The target is a winged helix-turn-helix domain-containing protein from a Candidatus Bathyarchaeota archaeon, possibly a single domain of it.

Target sequence: MNDIIERALLIIKQCGSNGILKNELAERLNIDLNILNEVVNDLIKSGAVREVRNPSRNDVKLIAVEREAYEEFLEIIKEVPCFSCPNILSCGEGQEITPVKCYILTKWLDNMVSKVH

Starting binder: SNPLRRIARILLRPARRLAKISPEEAKIFIRAFKNFMFHAVEKTGDEELEEMLEEVEELEEELN

Predicted complex (target, then binder):
Amino acid sequence: MNDIIERALLIIKQCGSNGILKNELAERLNIDLNILNEVVNDLIKSGAVREVRNPSRNDVKLIAVEREAYEEFLEIIKEVPCFSCPNILSCGEGQEITPVKCYILTKWLDNMVSKVH
Amino acid sequence: SNPLRRIARILLRPARRLAKISPEEAKIFIRAFKNFMFHAVEKTGDEELEEMLEEVEELEEELN
């Protein structure tokens, strides 16, 4: 069961924003629609997949939740010092507080540049 | 490859979206983004970062 769930999610992710119909997913996995419905319910419960309805075709497509892009964005906001800086409104090019003289940003940038090596 | 390029690319699209939806909050976000980018470009001399910094500066101008 866990193996089939992981394969289902991988296929859904590969379809991107276009999504995939349940019957198409069942065919790719070579399983009954009843088994597929259980797999899909598990994926929806876990938040990994959502259903998107097409009212003009009266069908339902499965799309992977794109949490990774959002989570990555949030991690970046936490990592880059300027986004959490208490002096952000007073800091800028040509001001007394300036990014080129910021010790915190300089150390962070030095660390990021060294990771390329 | 370059983690700073990747960071800048990930930030650029949300910055454009925020500028349309909430211009006042976008000013603060873009200020932080620009400060980071200005120092990053000065430190590395990276051509792609320079191009993205120009895009951030254009976006800031549109908000003012």

All structures here were modeled, and every effect on binding is a prediction drawn from them, not a measurement.

The first candidate, P3M + F38A, was predicted to bind less well than the starting binder. Met3 kept the contact with target Met112 but lost Val116, while Ala38 only grazed target Val100 and gave up the phenylalanine's packing on Glu93. Either loss could have mattered, and the starting binder remained the template.

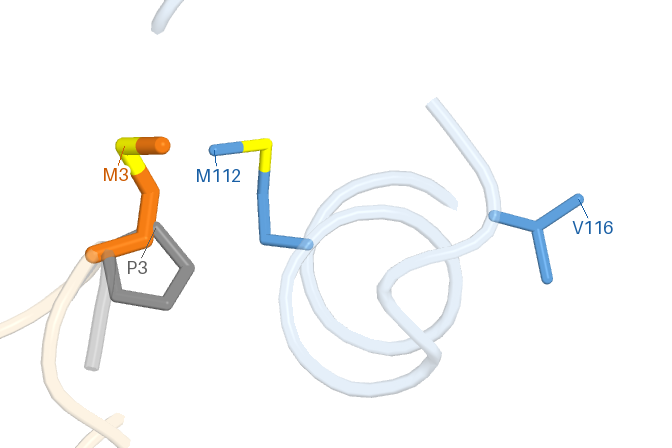
P3M beside target Met112 and Val116, with the old side chain gray, the new one orange and target residues blue. The close-ups each come from a single predicted structure, whose polar contacts are dashed; the text follows the consensus of the predictions, so the two can differ.

With F36Q + E42Q, predicted recognition of the target deteriorated sharply, and no reliable complex emerged. Binder Phe36 had rested on target Val80, Trp108 and Leu109, and binder Glu42 on target Val100. Placing a polar amide in Phe36's hydrophobic surroundings was the likelier problem.

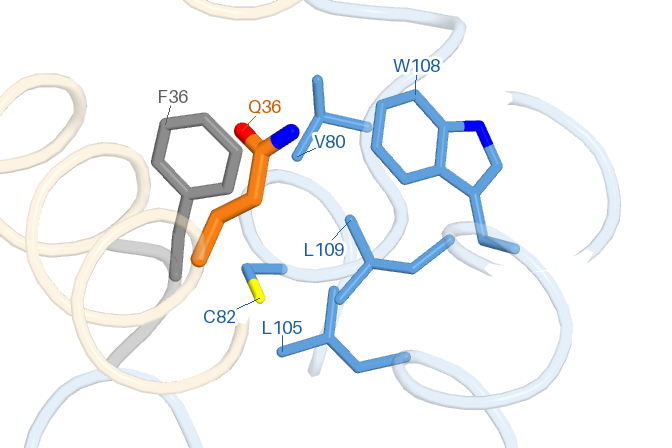
F36Q among target Val80, Trp108 and Leu109.

I7K + E42R on the binder raised predicted binding over the template. Lys7 packed on target Ile76 and Trp108 as isoleucine had, and added a salt bridge to Glu79. Lysine can do both because its charge sits at the end of a hydrocarbon stem. Arg42 made less contact with target Val100 than glutamate had, so the bridge seemed the better explanation. Both mutations entered the template.

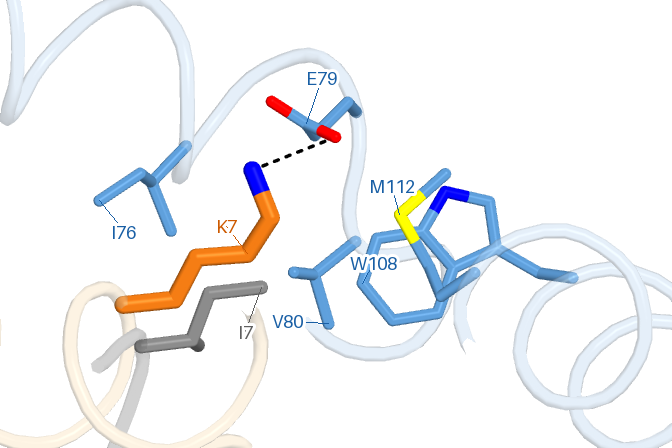
I7K with target Ile76, Glu79 and Trp108.

For K7V + N35D, modeled binding worsened greatly, leaving no dependable pose. Valine could not reproduce binder Lys7's bridge to target Glu79. Binder Asn35 had hydrogen-bonded to the backbone of target Cys91, and aspartate, which lacks a side-chain donor, may have been unable to replace it.

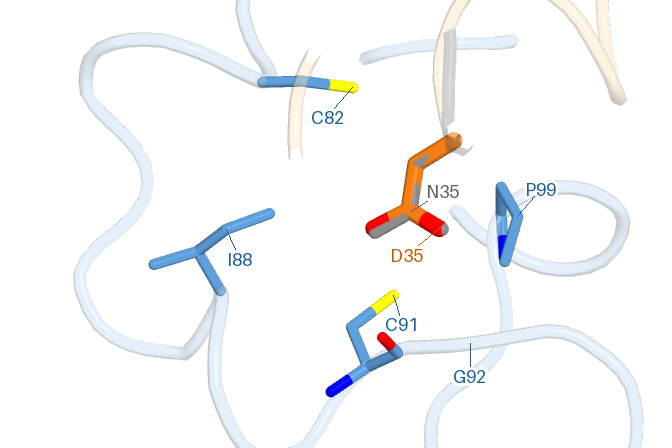
N35D overlaid on the template's pose, near target Cys91 and Pro99.

Binding-wise, the K7F + L11M variant was predicted to be badly impaired. Phe7 reached further hydrophobic residues, target Val80 and Met112, but forfeited the bridge to Glu79. Met11 retained leucine's partners, target Phe73, Ile76 and Phe83. The extra packing evidently did not offset the lost charge pair or a possibly poorer fit.

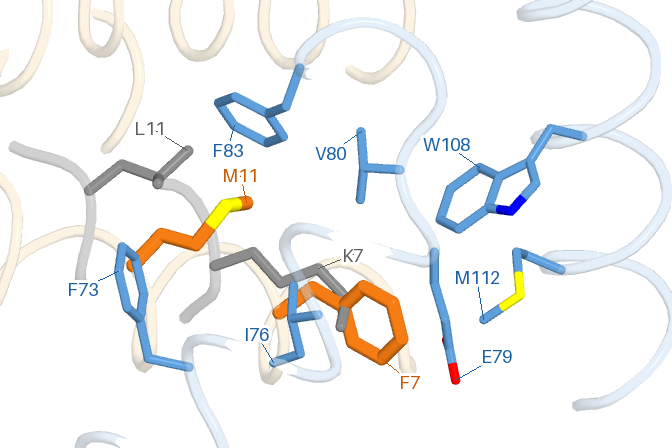
K7F + L11M facing target Phe73, Ile76, Glu79 and Trp108.

When P14L + T44L was introduced, computed recognition declined. Leu14 added target Ile77 to proline's contact with Phe73, and Leu44 packed on target Val113, which threonine had only brushed. However, binder Leu11 and Phe29 lost target Phe73, and binder Lys7 traded target Trp108 for Met112. The larger side chains may have disturbed the existing fit.

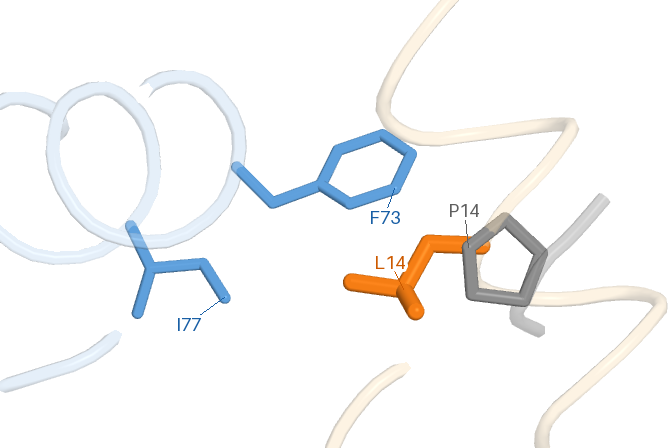
P14L beside target Phe73 and Ile77.

L11Q + A40I sent predicted binding far below the template's, with no credible docked structure. Binder Leu11 had lain against target Phe73, Ile76 and Phe83, a surface offering little to glutamine's amide. Binder Ala40 had scarcely reached target Leu109, and isoleucine might also have crowded that spot.

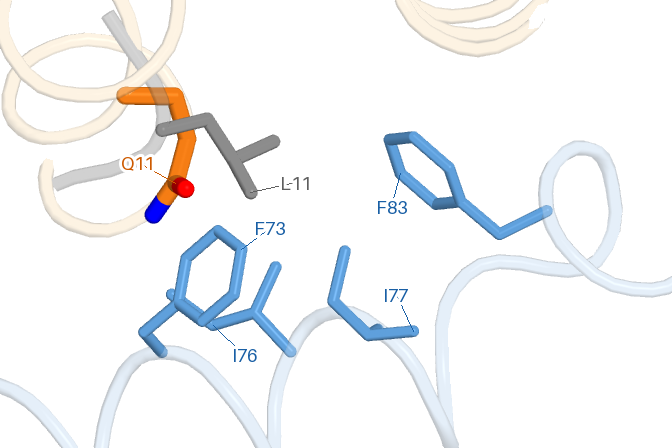
L11Q overlaid on the template's pose, with target Phe73, Ile76 and Phe83.

In the case of F38V + T44V, predicted binding held about level. Val38 still packed on target Glu93 and exchanged Val100 for Pro99, while binder Arg42 settled onto target Val100. Val44, like threonine, hardly met target Val113. An aromatic ring thus seemed dispensable at position 38, but the template stayed unchanged.

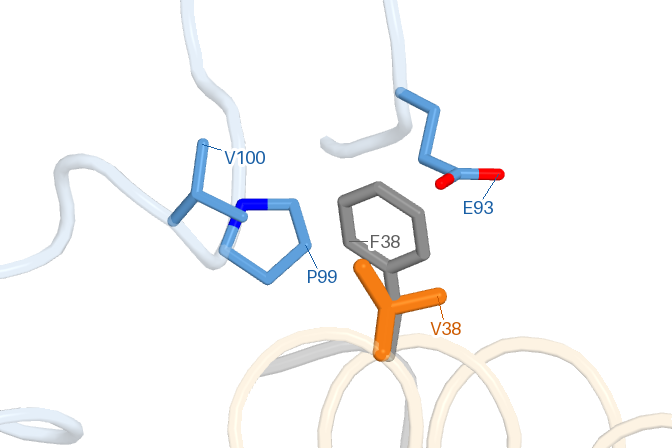
F38V near target Glu93, Pro99 and Val100.

The N2M + H39G variant showed improved binding in the model. Position 2 had no lasting target contact before or after. Binder His39 had hydrogen-bonded to the backbone of target Pro99 and packed on Pro99, Val100, Leu105, Thr106 and Leu109, whereas glycine only skimmed this patch. Meanwhile, binder Ile28, Phe36 and Phe38 gained contacts with target Ile88, Cys82 and Pro99, respectively. Removing the histidine may have let the second helix seat better, though the mutations were not separated. This candidate became the template.

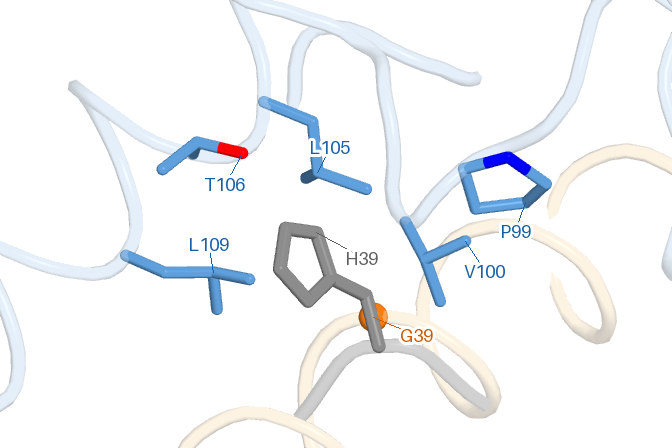
H39G opposite target Pro99, Leu105 and Leu109.

Once N35W + F36L was made, expected recognition fell. Trp35 spread across target Cys91, Gly92, Glu93 and Pro99 but lost asparagine's hydrogen bonds to the backbone of Ile88 and Cys91. Leu36 kept target Val80 and Trp108 but no longer reached Cys82. The indole may have been too bulky for the loop, or leucine too small to replace the ring.

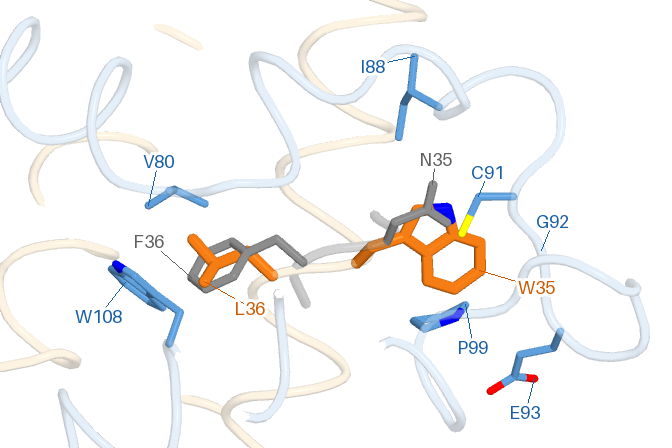
N35W + F36L with target Val80, Cys91, Pro99 and Trp108.

F33L + F38A put computed binding steeply down against the template, and the binder found no trustworthy pose. Binder Phe33 had packed on target Phe83, and binder Phe38 on target Glu93 and Pro99. Both mutations removed hydrophobic bulk. F38A had now appeared in two weaker candidates, suggesting that alanine was too small where valine had sufficed.

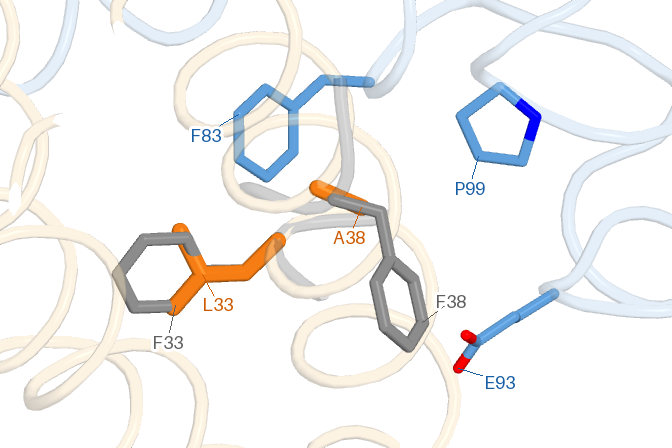
F33L + F38A overlaid on the template's pose, with target Phe83, Glu93 and Pro99.

As for A32N + R42A, predicted binding worsened markedly. Asn32 touched the same target residues as alanine, Cys82, Phe83 and Ile88, and Ala42 still met target Val100, so the contacts did not explain the drop. Burying an amide in a snug, nonpolar site was one possibility, and losing arginine's charge was another.

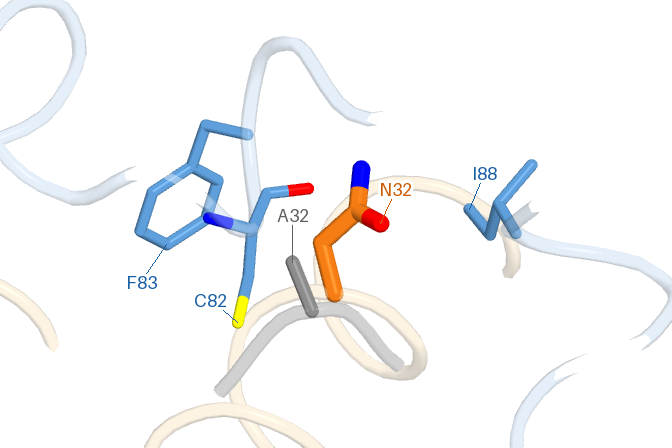
A32N against target Cys82, Phe83 and Ile88.

In predicted binding, the I10A + P14I variant was severely impaired, and its placement was uncertain. Binder Ile10 had covered target Glu72, Phe73 and Ile76, with binder Pro14 also resting on target Phe73. Alanine probably left this surface underfilled, and branched isoleucine may have fitted poorly in proline's place.

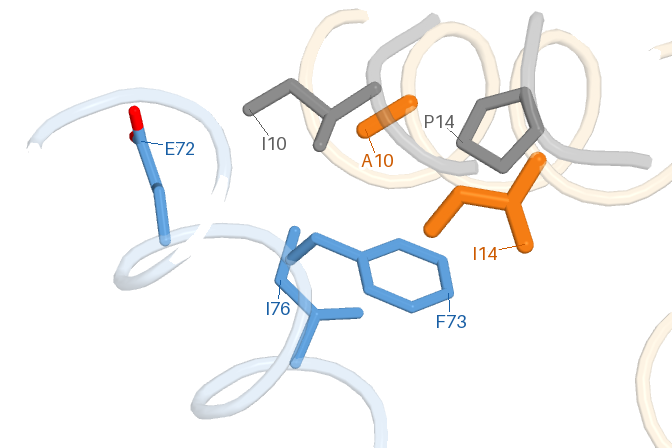
I10A + P14I overlaid on the template's pose, near target Glu72, Phe73 and Ile76.

With N35L + E57R in place, modeled recognition improved. Leu35 exchanged asparagine's backbone hydrogen bonds for packing on target Ile88, Cys91, Gly92 and Pro99. On the binder's third helix, Glu57 had sat close to the like-charged target Glu93, and arginine turned that apparent repulsion into a salt bridge. Both mutations were carried into the template.

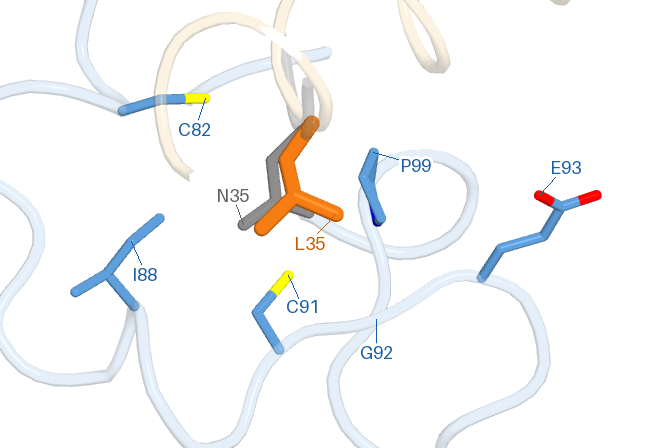
N35L along target Ile88, Cys91, Gly92 and Pro99.

P14E + L35N left predicted binding essentially flat against the template. Glu14 packed on target Phe73 as proline had, and Asn35 regained its hydrogen bond to the backbone of target Cys91. Since restoring asparagine cost little, the preceding gain may have owed more to binder Arg57, although P14E could have masked a difference. The template was retained.

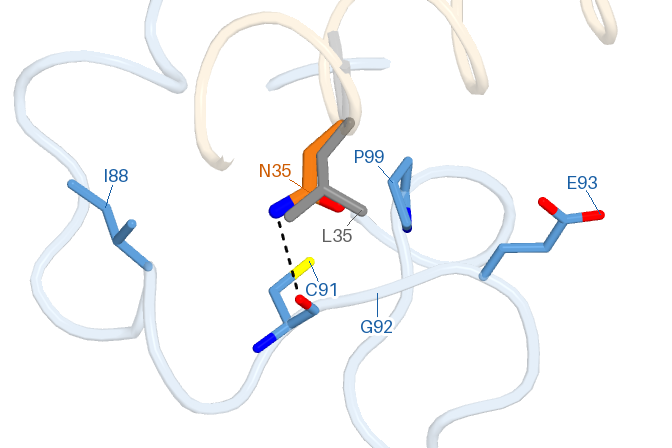
L35N, with the template overlaid on the candidate's pose, near target Ile88, Cys91 and Pro99.

For L4K + R42K, computed binding worsened drastically, and no convincing complex formed. Binder Leu4 had nestled against target Trp108, Leu109 and Met112, where a charged group would probably be costly to bury. R42K preserved the positive charge beside target Val100 and seemed the milder mutation.

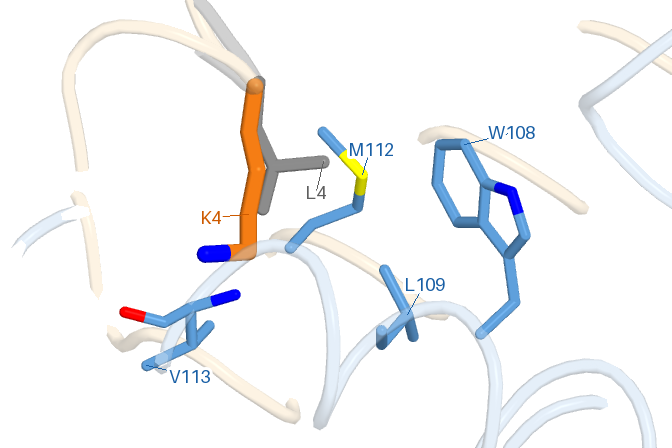
L4K overlaid on the template's pose, with target Trp108, Leu109 and Met112.

Binding-wise, the A32V + F36V variant was predicted to be heavily impaired. Val32 added target Ile77 and Val80 to alanine's partners, but Val36 kept only target Val80, losing Cys82 and Trp108. Binder Leu4 also left target Trp108 and Met112, and binder Arg6 lost its salt bridge to target Glu72. Extra bulk at one site and too little at the other apparently shifted the binder.

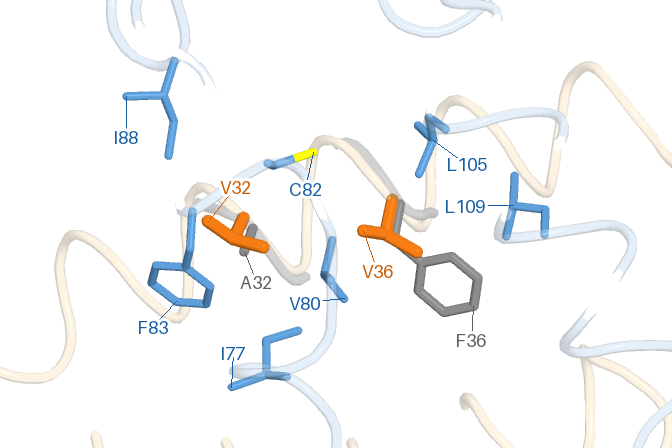
A32V + F36V, with the template overlaid on the candidate's pose, among target Val80, Cys82, Phe83 and Ile88.

The best design was therefore the template carrying N2M + I7K + N35L + H39G + E42R + E57R. It was predicted to bind far better than the starting binder, with a confidently modeled interface.

Final binder: SMPLRRKARILLRPARRLAKISPEEAKIFIRAFKLFMFGAVRKTGDEELEEMLEEVRELEEELN

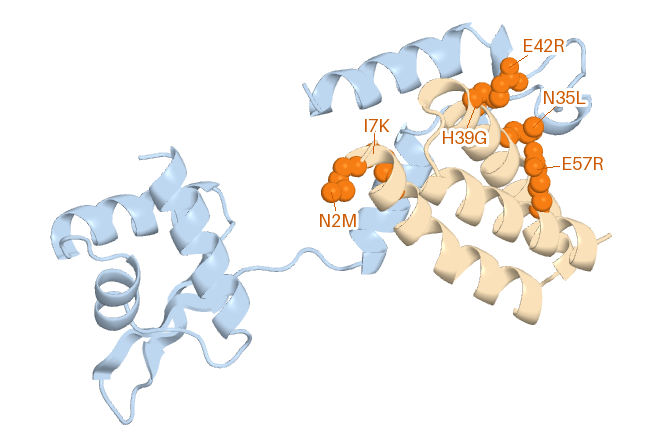
The final complex, with the target pale blue, the binder pale orange and side chains that differ from the start as orange spheres.

Overall, the predictions favored a closely fitted hydrophobic core, though paired mutations leave each positional preference an inference. Binder Leu4 and Phe36 covered the region around target Trp108, while binder Ile10, Leu11, Phe29 and Phe33 covered the patch formed by target Phe73, Ile76 and Phe83. The favored side chains were aliphatic at binder positions 4, 10 and 11, aromatic at 33 and 36, and small at 32 and 39. Position 35 accepted leucine or asparagine, 38 phenylalanine or valine, and 14 proline or glutamate.

Around this core, the models favored positive binder residues facing target acids: Lys7 with Glu79 and Arg57 with Glu93, alongside the original Arg6 with Glu72 and Lys43 with Asp110. Binder Arg31 supplied hydrogen bonds to the target backbone at Ile88, Leu89 and Cys91, and arginine was retained at binder position 42 without a clear contact-based reason. The predictions argued against polar or charged groups in the core, shrinking its large side chains, enlarging binder Ala32, and giving up a salt bridge merely to touch more surface.